# A minibinder against a DUF4274 domain-containing protein

An aspartate, set in a helix directly after a tryptophan, stands out on this site: the starting minibinder surrounds it with a salt bridge and hydrogen bonds. The target is a DUF4274 domain-containing protein from Gammaproteobacteria, possibly shown as a single domain. Nothing here has been tested in the lab; structures and binding effects are all computed.

Target sequence: MTLFIHVPRDATPETLWHMCLDYNWDDGFAFPQAIADHPNCDLAVALELFWLSNAISIYLGEVSNGAYNADWRCFCSSITQRILSGHYVQGATSFQVPLTKVQIYKYRKLGVPSLLLGGSWSV

Starting binder, 68 residues: MTPEEREAFERLADRLVDEAPRRFPGRSFPSIRKEFERIARENGVRDARNSFAVAQRIARRLERELAR

Each round swaps binder residues in the reference, the best design so far. Target residues are marked as such; all others are the binder's.

## The start of helix 2 and the end of helix 3

Round 1 puts alanine in place of Pro30, which rests against target Trp25 and Leu52 from helix 2. The variant is predicted to bind far worse and has no reliable placement on the target. In this background, a methyl group probably cannot replace the proline ring's hydrophobic contact or rigidity.

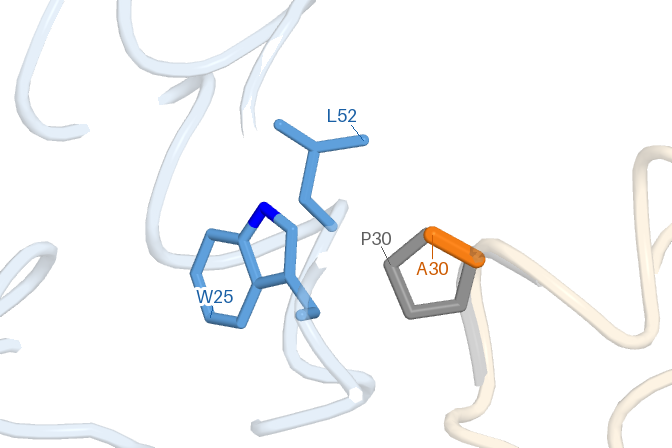
Alanine in place of Pro30, overlaid on the earlier pose by target Trp25 and Leu52, with the old side chain gray, the new orange and the target blue. Here and below, any dashes link polar atoms that lie close in one sampled model; the text goes by what most predictions agree on, which may be fewer bonds.

Round 2 tries phenylalanine in place of both Leu66 and Ala67 in helix 3. The leucine lies against target Tyr68, which the alanine only grazes. Predicted binding is much worse, and the complex becomes uncertain. Adjacent rings may crowd this target loop, though neither swap is tested alone.

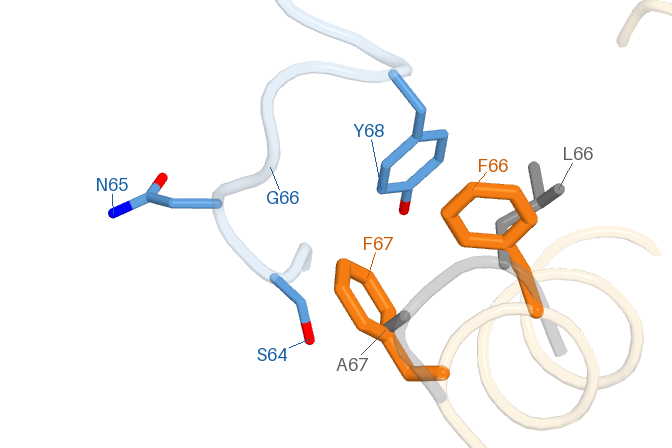
Phenylalanine in place of Leu66 and Ala67, near target Ser64 and Tyr68.

Round 3 has histidine in place of Arg27, a loop residue salt-bridged to target Asp26. This is predicted to bind worse. Histidine hardly reaches the aspartate, although Arg33 now leans on target Pro98. A shorter, mostly neutral side chain is likely a poor partner for the carboxylate.

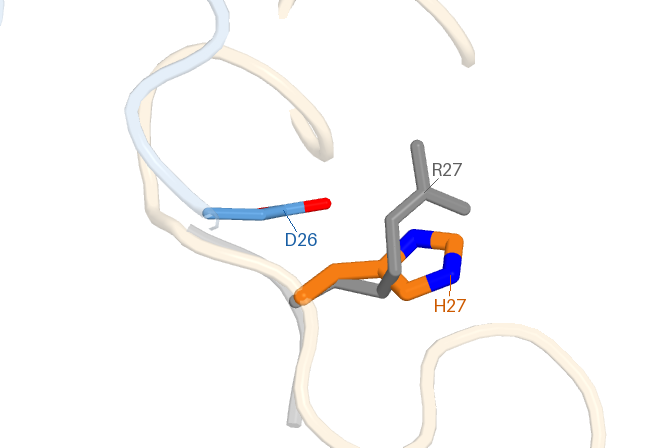
Histidine in place of Arg27, beside target Asp26.

In round 4, tryptophan goes in place of Phe29, whose ring sits against target Asn54 from helix 2. The design is predicted to bind far worse, with no dependable pose. The space may be too tight for an indole.

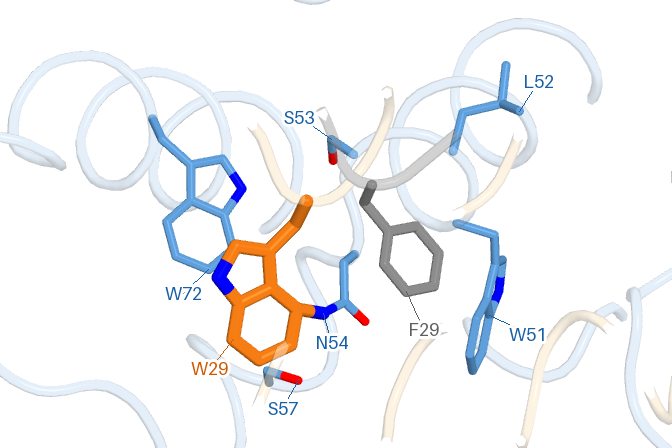
Tryptophan in place of Phe29, near target Ser53, Asn54 and Trp72.

Round 5 combines serine in place of Phe29, isoleucine in place of Arg33 and tryptophan in place of Glu63. Phe29 contacts target Asn54 and Arg33 brushes target Pro98, while Glu63 touches target Val63 and hydrogen-bonds to target Tyr68 and the Ser64 backbone. Predicted binding is far worse. No clear pose emerges, and either the missing ring or the missing carboxylate could be responsible.

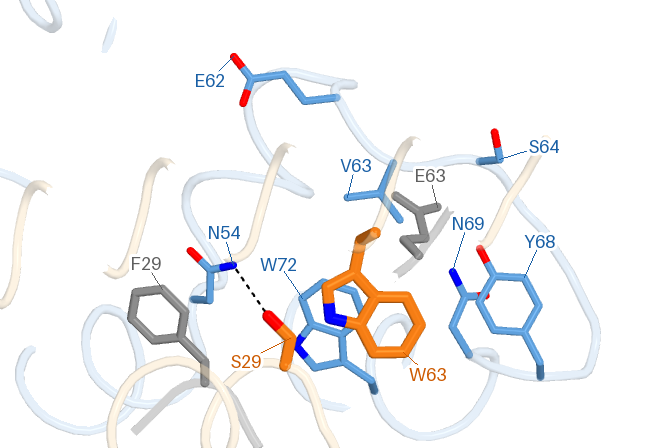
Serine in place of Phe29 and tryptophan in place of Glu63, near target Asn54, Ser64 and Tyr68.

Round 6 brings valine in place of Ser28 and leucine in place of Phe29, the neighbor of target Asn54. The loop serine lies against target Trp25 and hydrogen-bonds to target Asp26 through both backbone and side chain. The pair is predicted to bind much worse, without a trustworthy placement. Valine lacks the hydroxyl and leucine the flat ring; either loss might matter.

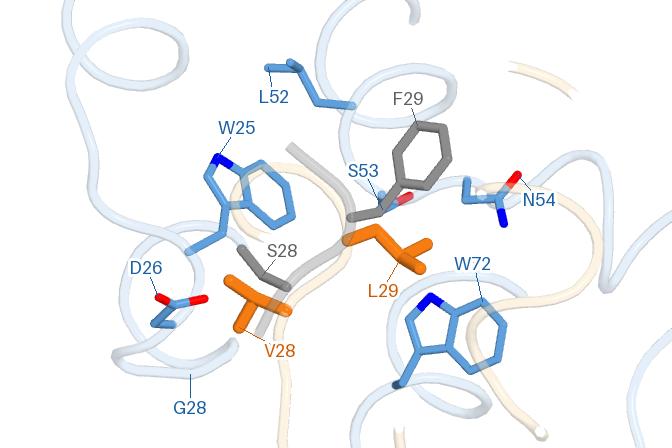
Valine in place of Ser28 and leucine in place of Phe29, overlaid on the earlier pose by target Trp25, Asp26 and Asn54.

## The binder's loop and the face of helix 3

Round 7 places arginine in place of Pro25, a loop residue with no lasting target contact. The variant is predicted to bind better and becomes the reference. Arginine makes no lasting contact either, so the contacts leave the gain unexplained. A freer loop or attraction to the acidic target surface is possible.

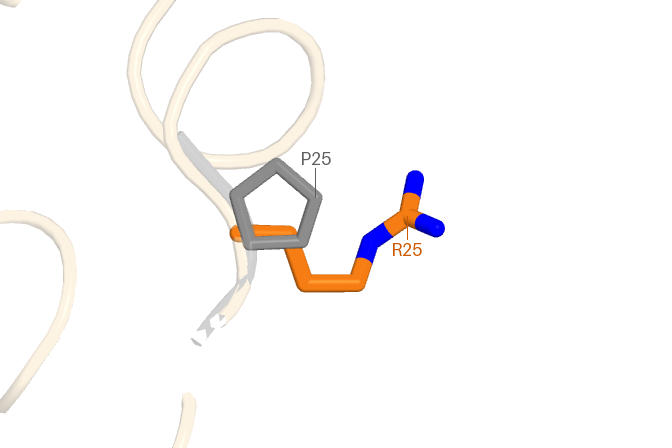
Arginine in place of Pro25, with no target residue near enough to draw.

Round 8 tests glutamine in place of Phe52 and proline in place of Glu63. Phe52 nestles among target Trp51, Ile56, Pro98 and Leu99, and Glu63 bonds to the target's Ser64–Tyr68 loop. Binding is predicted to be far worse, and the pose is unresolved. Glutamine is polar for such a greasy pocket, and proline could break helix 3.

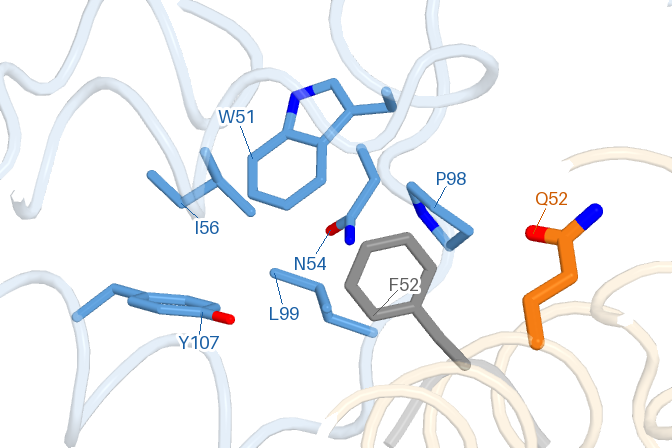
Glutamine in place of Phe52, overlaid on the earlier pose among target Trp51, Ile56, Pro98 and Leu99.

Round 9 has alanine in place of Leu66, which leans on target Tyr68. The model predicts worse binding. Alanine still meets the tyrosine but presumably covers less of its ring, and a salt bridge between Arg60 and target Glu62 disappears.

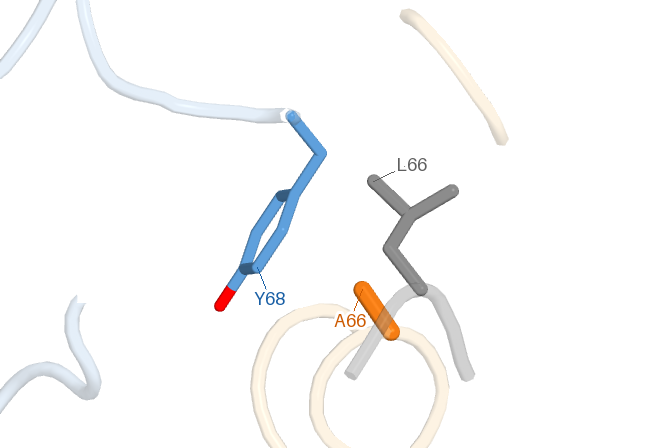
Alanine in place of Leu66, against target Tyr68.

Round 10 pairs valine in place of Arg33, which skims target Pro98, with histidine in place of Phe52, the occupant of the hydrophobic pocket. The result is predicted to bind worse. Valine has no stable contact, and histidine keeps target Trp51 and Pro98 but loses target Ile56 and Leu99. The smaller, more polar ring probably underfills the pocket, though valine may contribute to the decline.

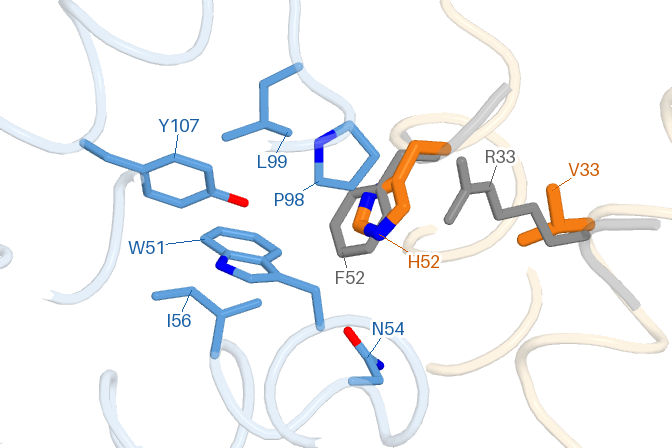
Histidine in place of Phe52 and valine in place of Arg33, near target Trp51, Ile56, Pro98 and Leu99.

## Around target Trp25, Asp26 and Asn54

Round 11 puts aspartate in place of Phe29, next to target Asn54, and methionine in place of Pro30, next to target Trp25 and Leu52. Predicted binding is much worse, with no credible docking. Burying a charge and fitting a longer side chain could each be costly.

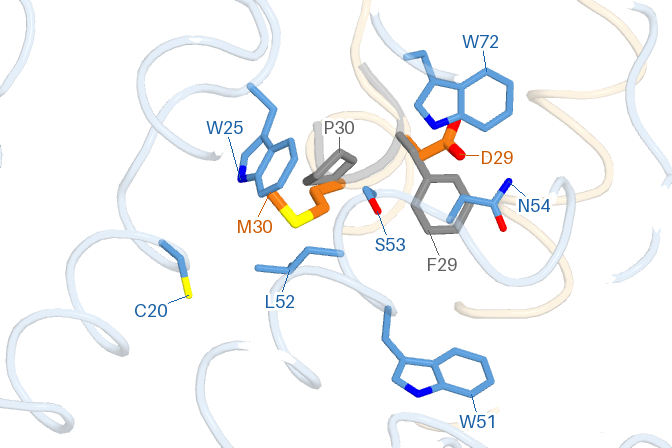
Aspartate in place of Phe29 and methionine in place of Pro30, overlaid on the earlier pose by target Trp25, Leu52 and Asn54.

Round 12 combines alanine in place of Pro30, against target Trp25 and Leu52, with glutamine in place of Ala59, a helix 3 residue just within reach of target Asn54. The design is predicted to bind better, and both swaps enter the reference. Gln59 hydrogen-bonds to target Asn54 and lies against target Trp72, while Ala30 keeps only target Trp25. Arg60 loses its salt bridge, and Glu63 lets go of target Val63 and Ser64. The glutamine may offset what alanine cost in round 1, but Arg25 is also new since then.

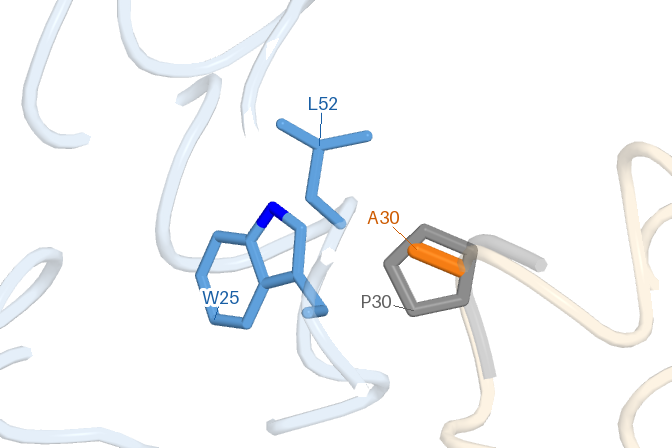
Alanine in place of Pro30, beside target Trp25 and Leu52.

Round 13 tries asparagine in place of Arg27, the salt-bridge partner of target Asp26, and glutamate in place of Ser31, which hydrogen-bonds to target Asn24 and Asp26 from helix 2. This is predicted to bind far worse and finds no settled position. Removing a positive charge while adding a negative one likely repels the aspartate.

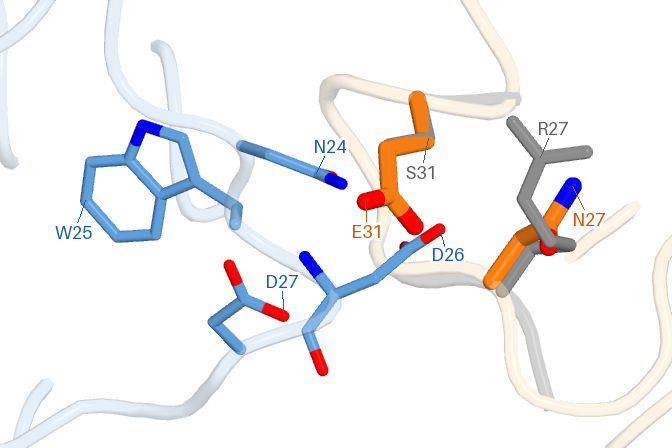
Asparagine in place of Arg27 and glutamate in place of Ser31, overlaid on the earlier pose by target Asn24, Asp26 and Asp27.

Round 14 has lysine in place of Arg27, isoleucine in place of Arg49 and arginine in place of Asn50. Arg27 pairs with target Asp26; the other two, where helix 3 begins, graze target Thr100 and Gln103. Worse binding is predicted. Lysine keeps the salt bridge, Ile49 meets target Leu99 and Thr100, and Arg50 meets target Thr100, but Ser31 loses its bond to target Asn24. The added packing evidently falls short, and no single swap can be blamed.

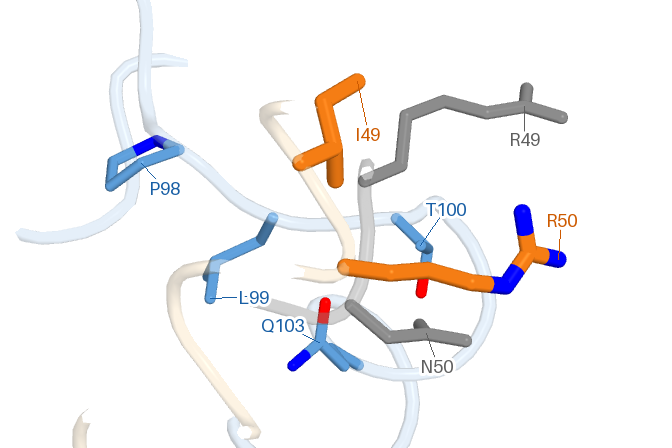
Isoleucine in place of Arg49 and arginine in place of Asn50, near target Leu99, Thr100 and Gln103.

In round 15, methionine goes in place of Gln59, which bonds to target Asn54 and rests on target Trp72. The variant is predicted to bind far worse, with its pose in doubt. Methionine is similar in length but has no amide, suggesting that the hydrogen bond matters.

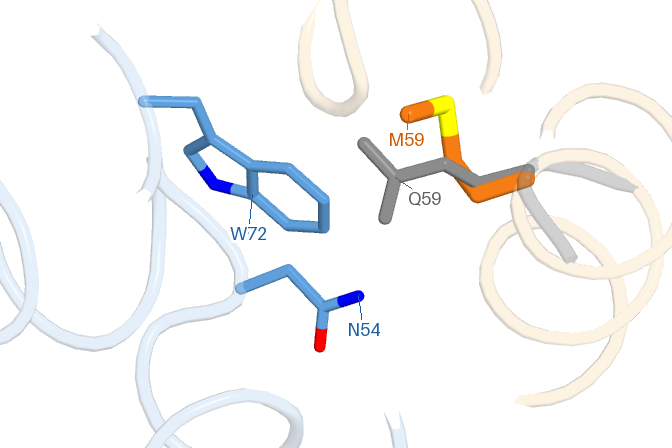
Methionine in place of Gln59, overlaid on the earlier pose by target Asn54 and Trp72.

Round 16 joins isoleucine in place of Arg33, lightly touching target Trp51 and Pro98, with alanine in place of Gln59, the partner of target Asn54 and Trp72. Predicted binding is far worse, and no firm pose results. This fits Ala30 needing the glutamine's support, although isoleucine may share the blame.

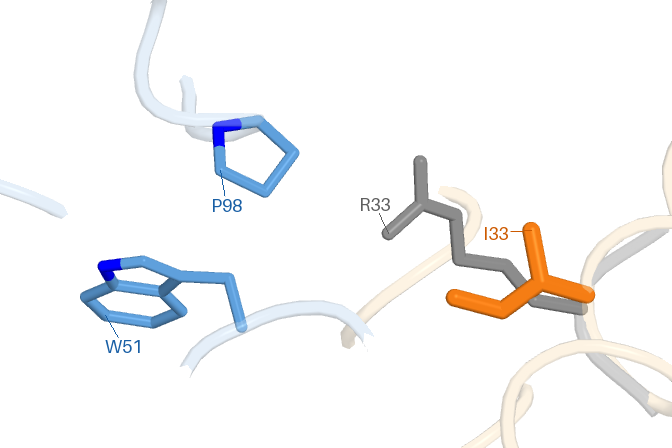
Isoleucine in place of Arg33, overlaid on the earlier pose by target Trp51 and Pro98.

## The target's Tyr68 loop and the Asp26 edge

Round 17 puts arginine in place of Ala67, which grazes target Tyr68. The design is predicted to bind about as well, so the reference stays. Arginine reaches target Ser64, but this peripheral contact apparently adds little.

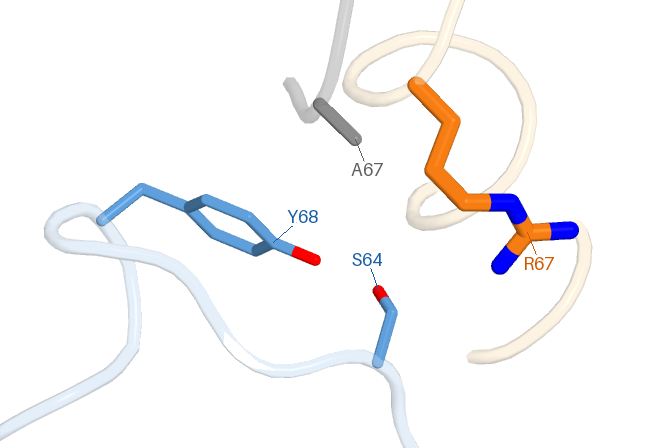
Arginine in place of Ala67, near target Ser64 and Tyr68.

Round 18 brings isoleucine in place of Ala8, alanine in place of Asn50 and aspartate in place of Glu63. Ala8, in helix 1, has no regular target contact, and Asn50 skims target Thr100 and Gln103. Glu63 now bonds to target Tyr68 and Asn69 and touches target Trp72. The trio is predicted to bind better and becomes the reference.

Asp63 lies against target Val63 and hydrogen-bonds to target Tyr68 and to both backbone and side chain of target Ser64. Ile8 stays off the interface, Ala50 brushes target Thr100, and Gln56 loses its bond to target Ser57. The shorter acid may fit this loop more snugly, but the credit cannot be divided.

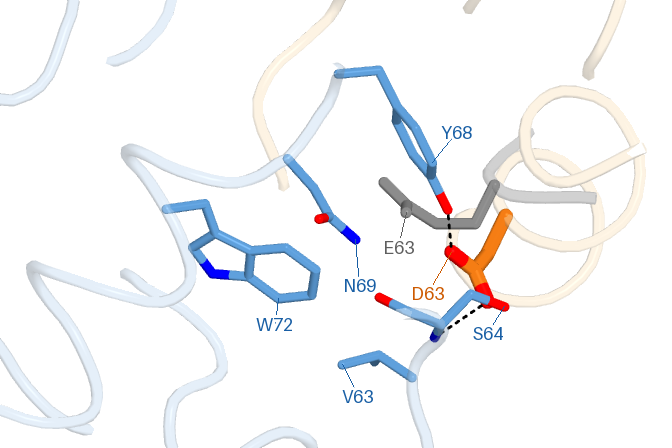
Aspartate in place of Glu63, among target Val63, Ser64, Tyr68 and Asn69.

Round 19 tests leucine in place of both Arg27, paired with target Asp26, and Phe29, lying on target Ser53 and Asn54. Binding is predicted to be much worse, with no convincing pose. Losing the charge, the ring or both could explain it.

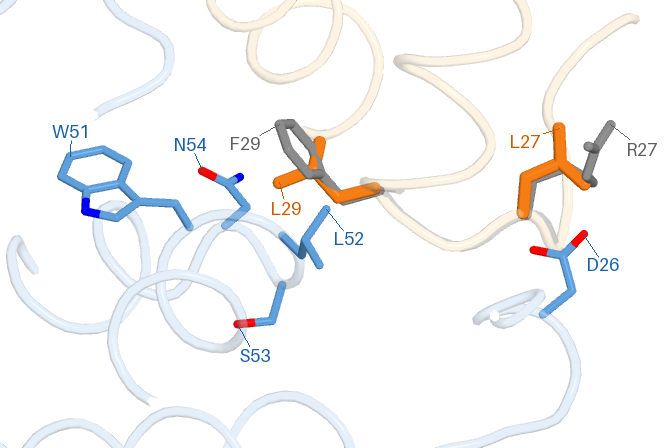
Leucine in place of Arg27 and Phe29, overlaid on the earlier pose by target Asp26, Ser53 and Asn54.

## The interface as a whole

The best design comes from round 18 and carries Ile8, Arg25, Ala30, Ala50, Gln59 and Asp63. It is predicted to bind far better than the start, with a confidently modelled interface.

Final binder: MTPEEREIFERLADRLVDEAPRRFRGRSFASIRKEFERIARENGVRDARASFAVAQRIQRRLDRELAR

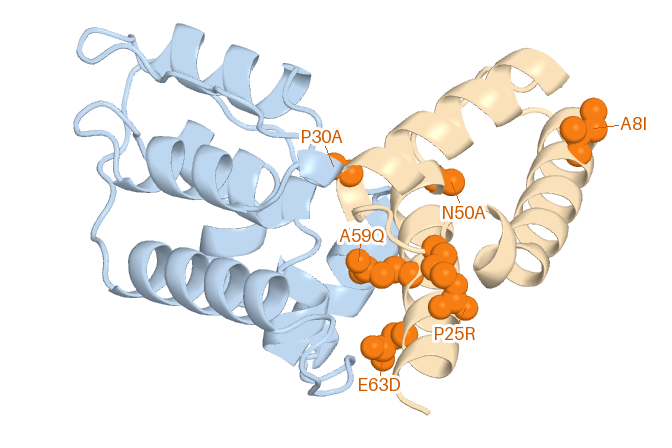
The final complex, with the target pale blue, the binder pale orange and side chains that differ from the start as orange spheres.

Around target Asp26, the predictions favor a positive charge from Arg27 and small hydrogen-bond donors at Ser28 and Ser31. Near target Asn54, they favor the ring of Phe29 and the amide of Gln59, with Gln56 also bonding there, though never varied. Alanine at binder position 30, against target Trp25, succeeds only alongside Gln59 and Arg25.

The pocket of target Trp51, Pro98 and Leu99 appears to want a nonpolar ring such as Phe52. The target's Ser64–Tyr68 loop suits an acid at binder position 63, aspartate in the best design, and leucine at binder position 66.

The predictions argue against losing the charge at Arg27, adding an acid beside target Asp26, replacing Phe29 or the Gln59 amide, making Phe52 polar, and crowding the end of helix 3 with rings. Several of these warnings rest on combined swaps, so they are less certain for any single position.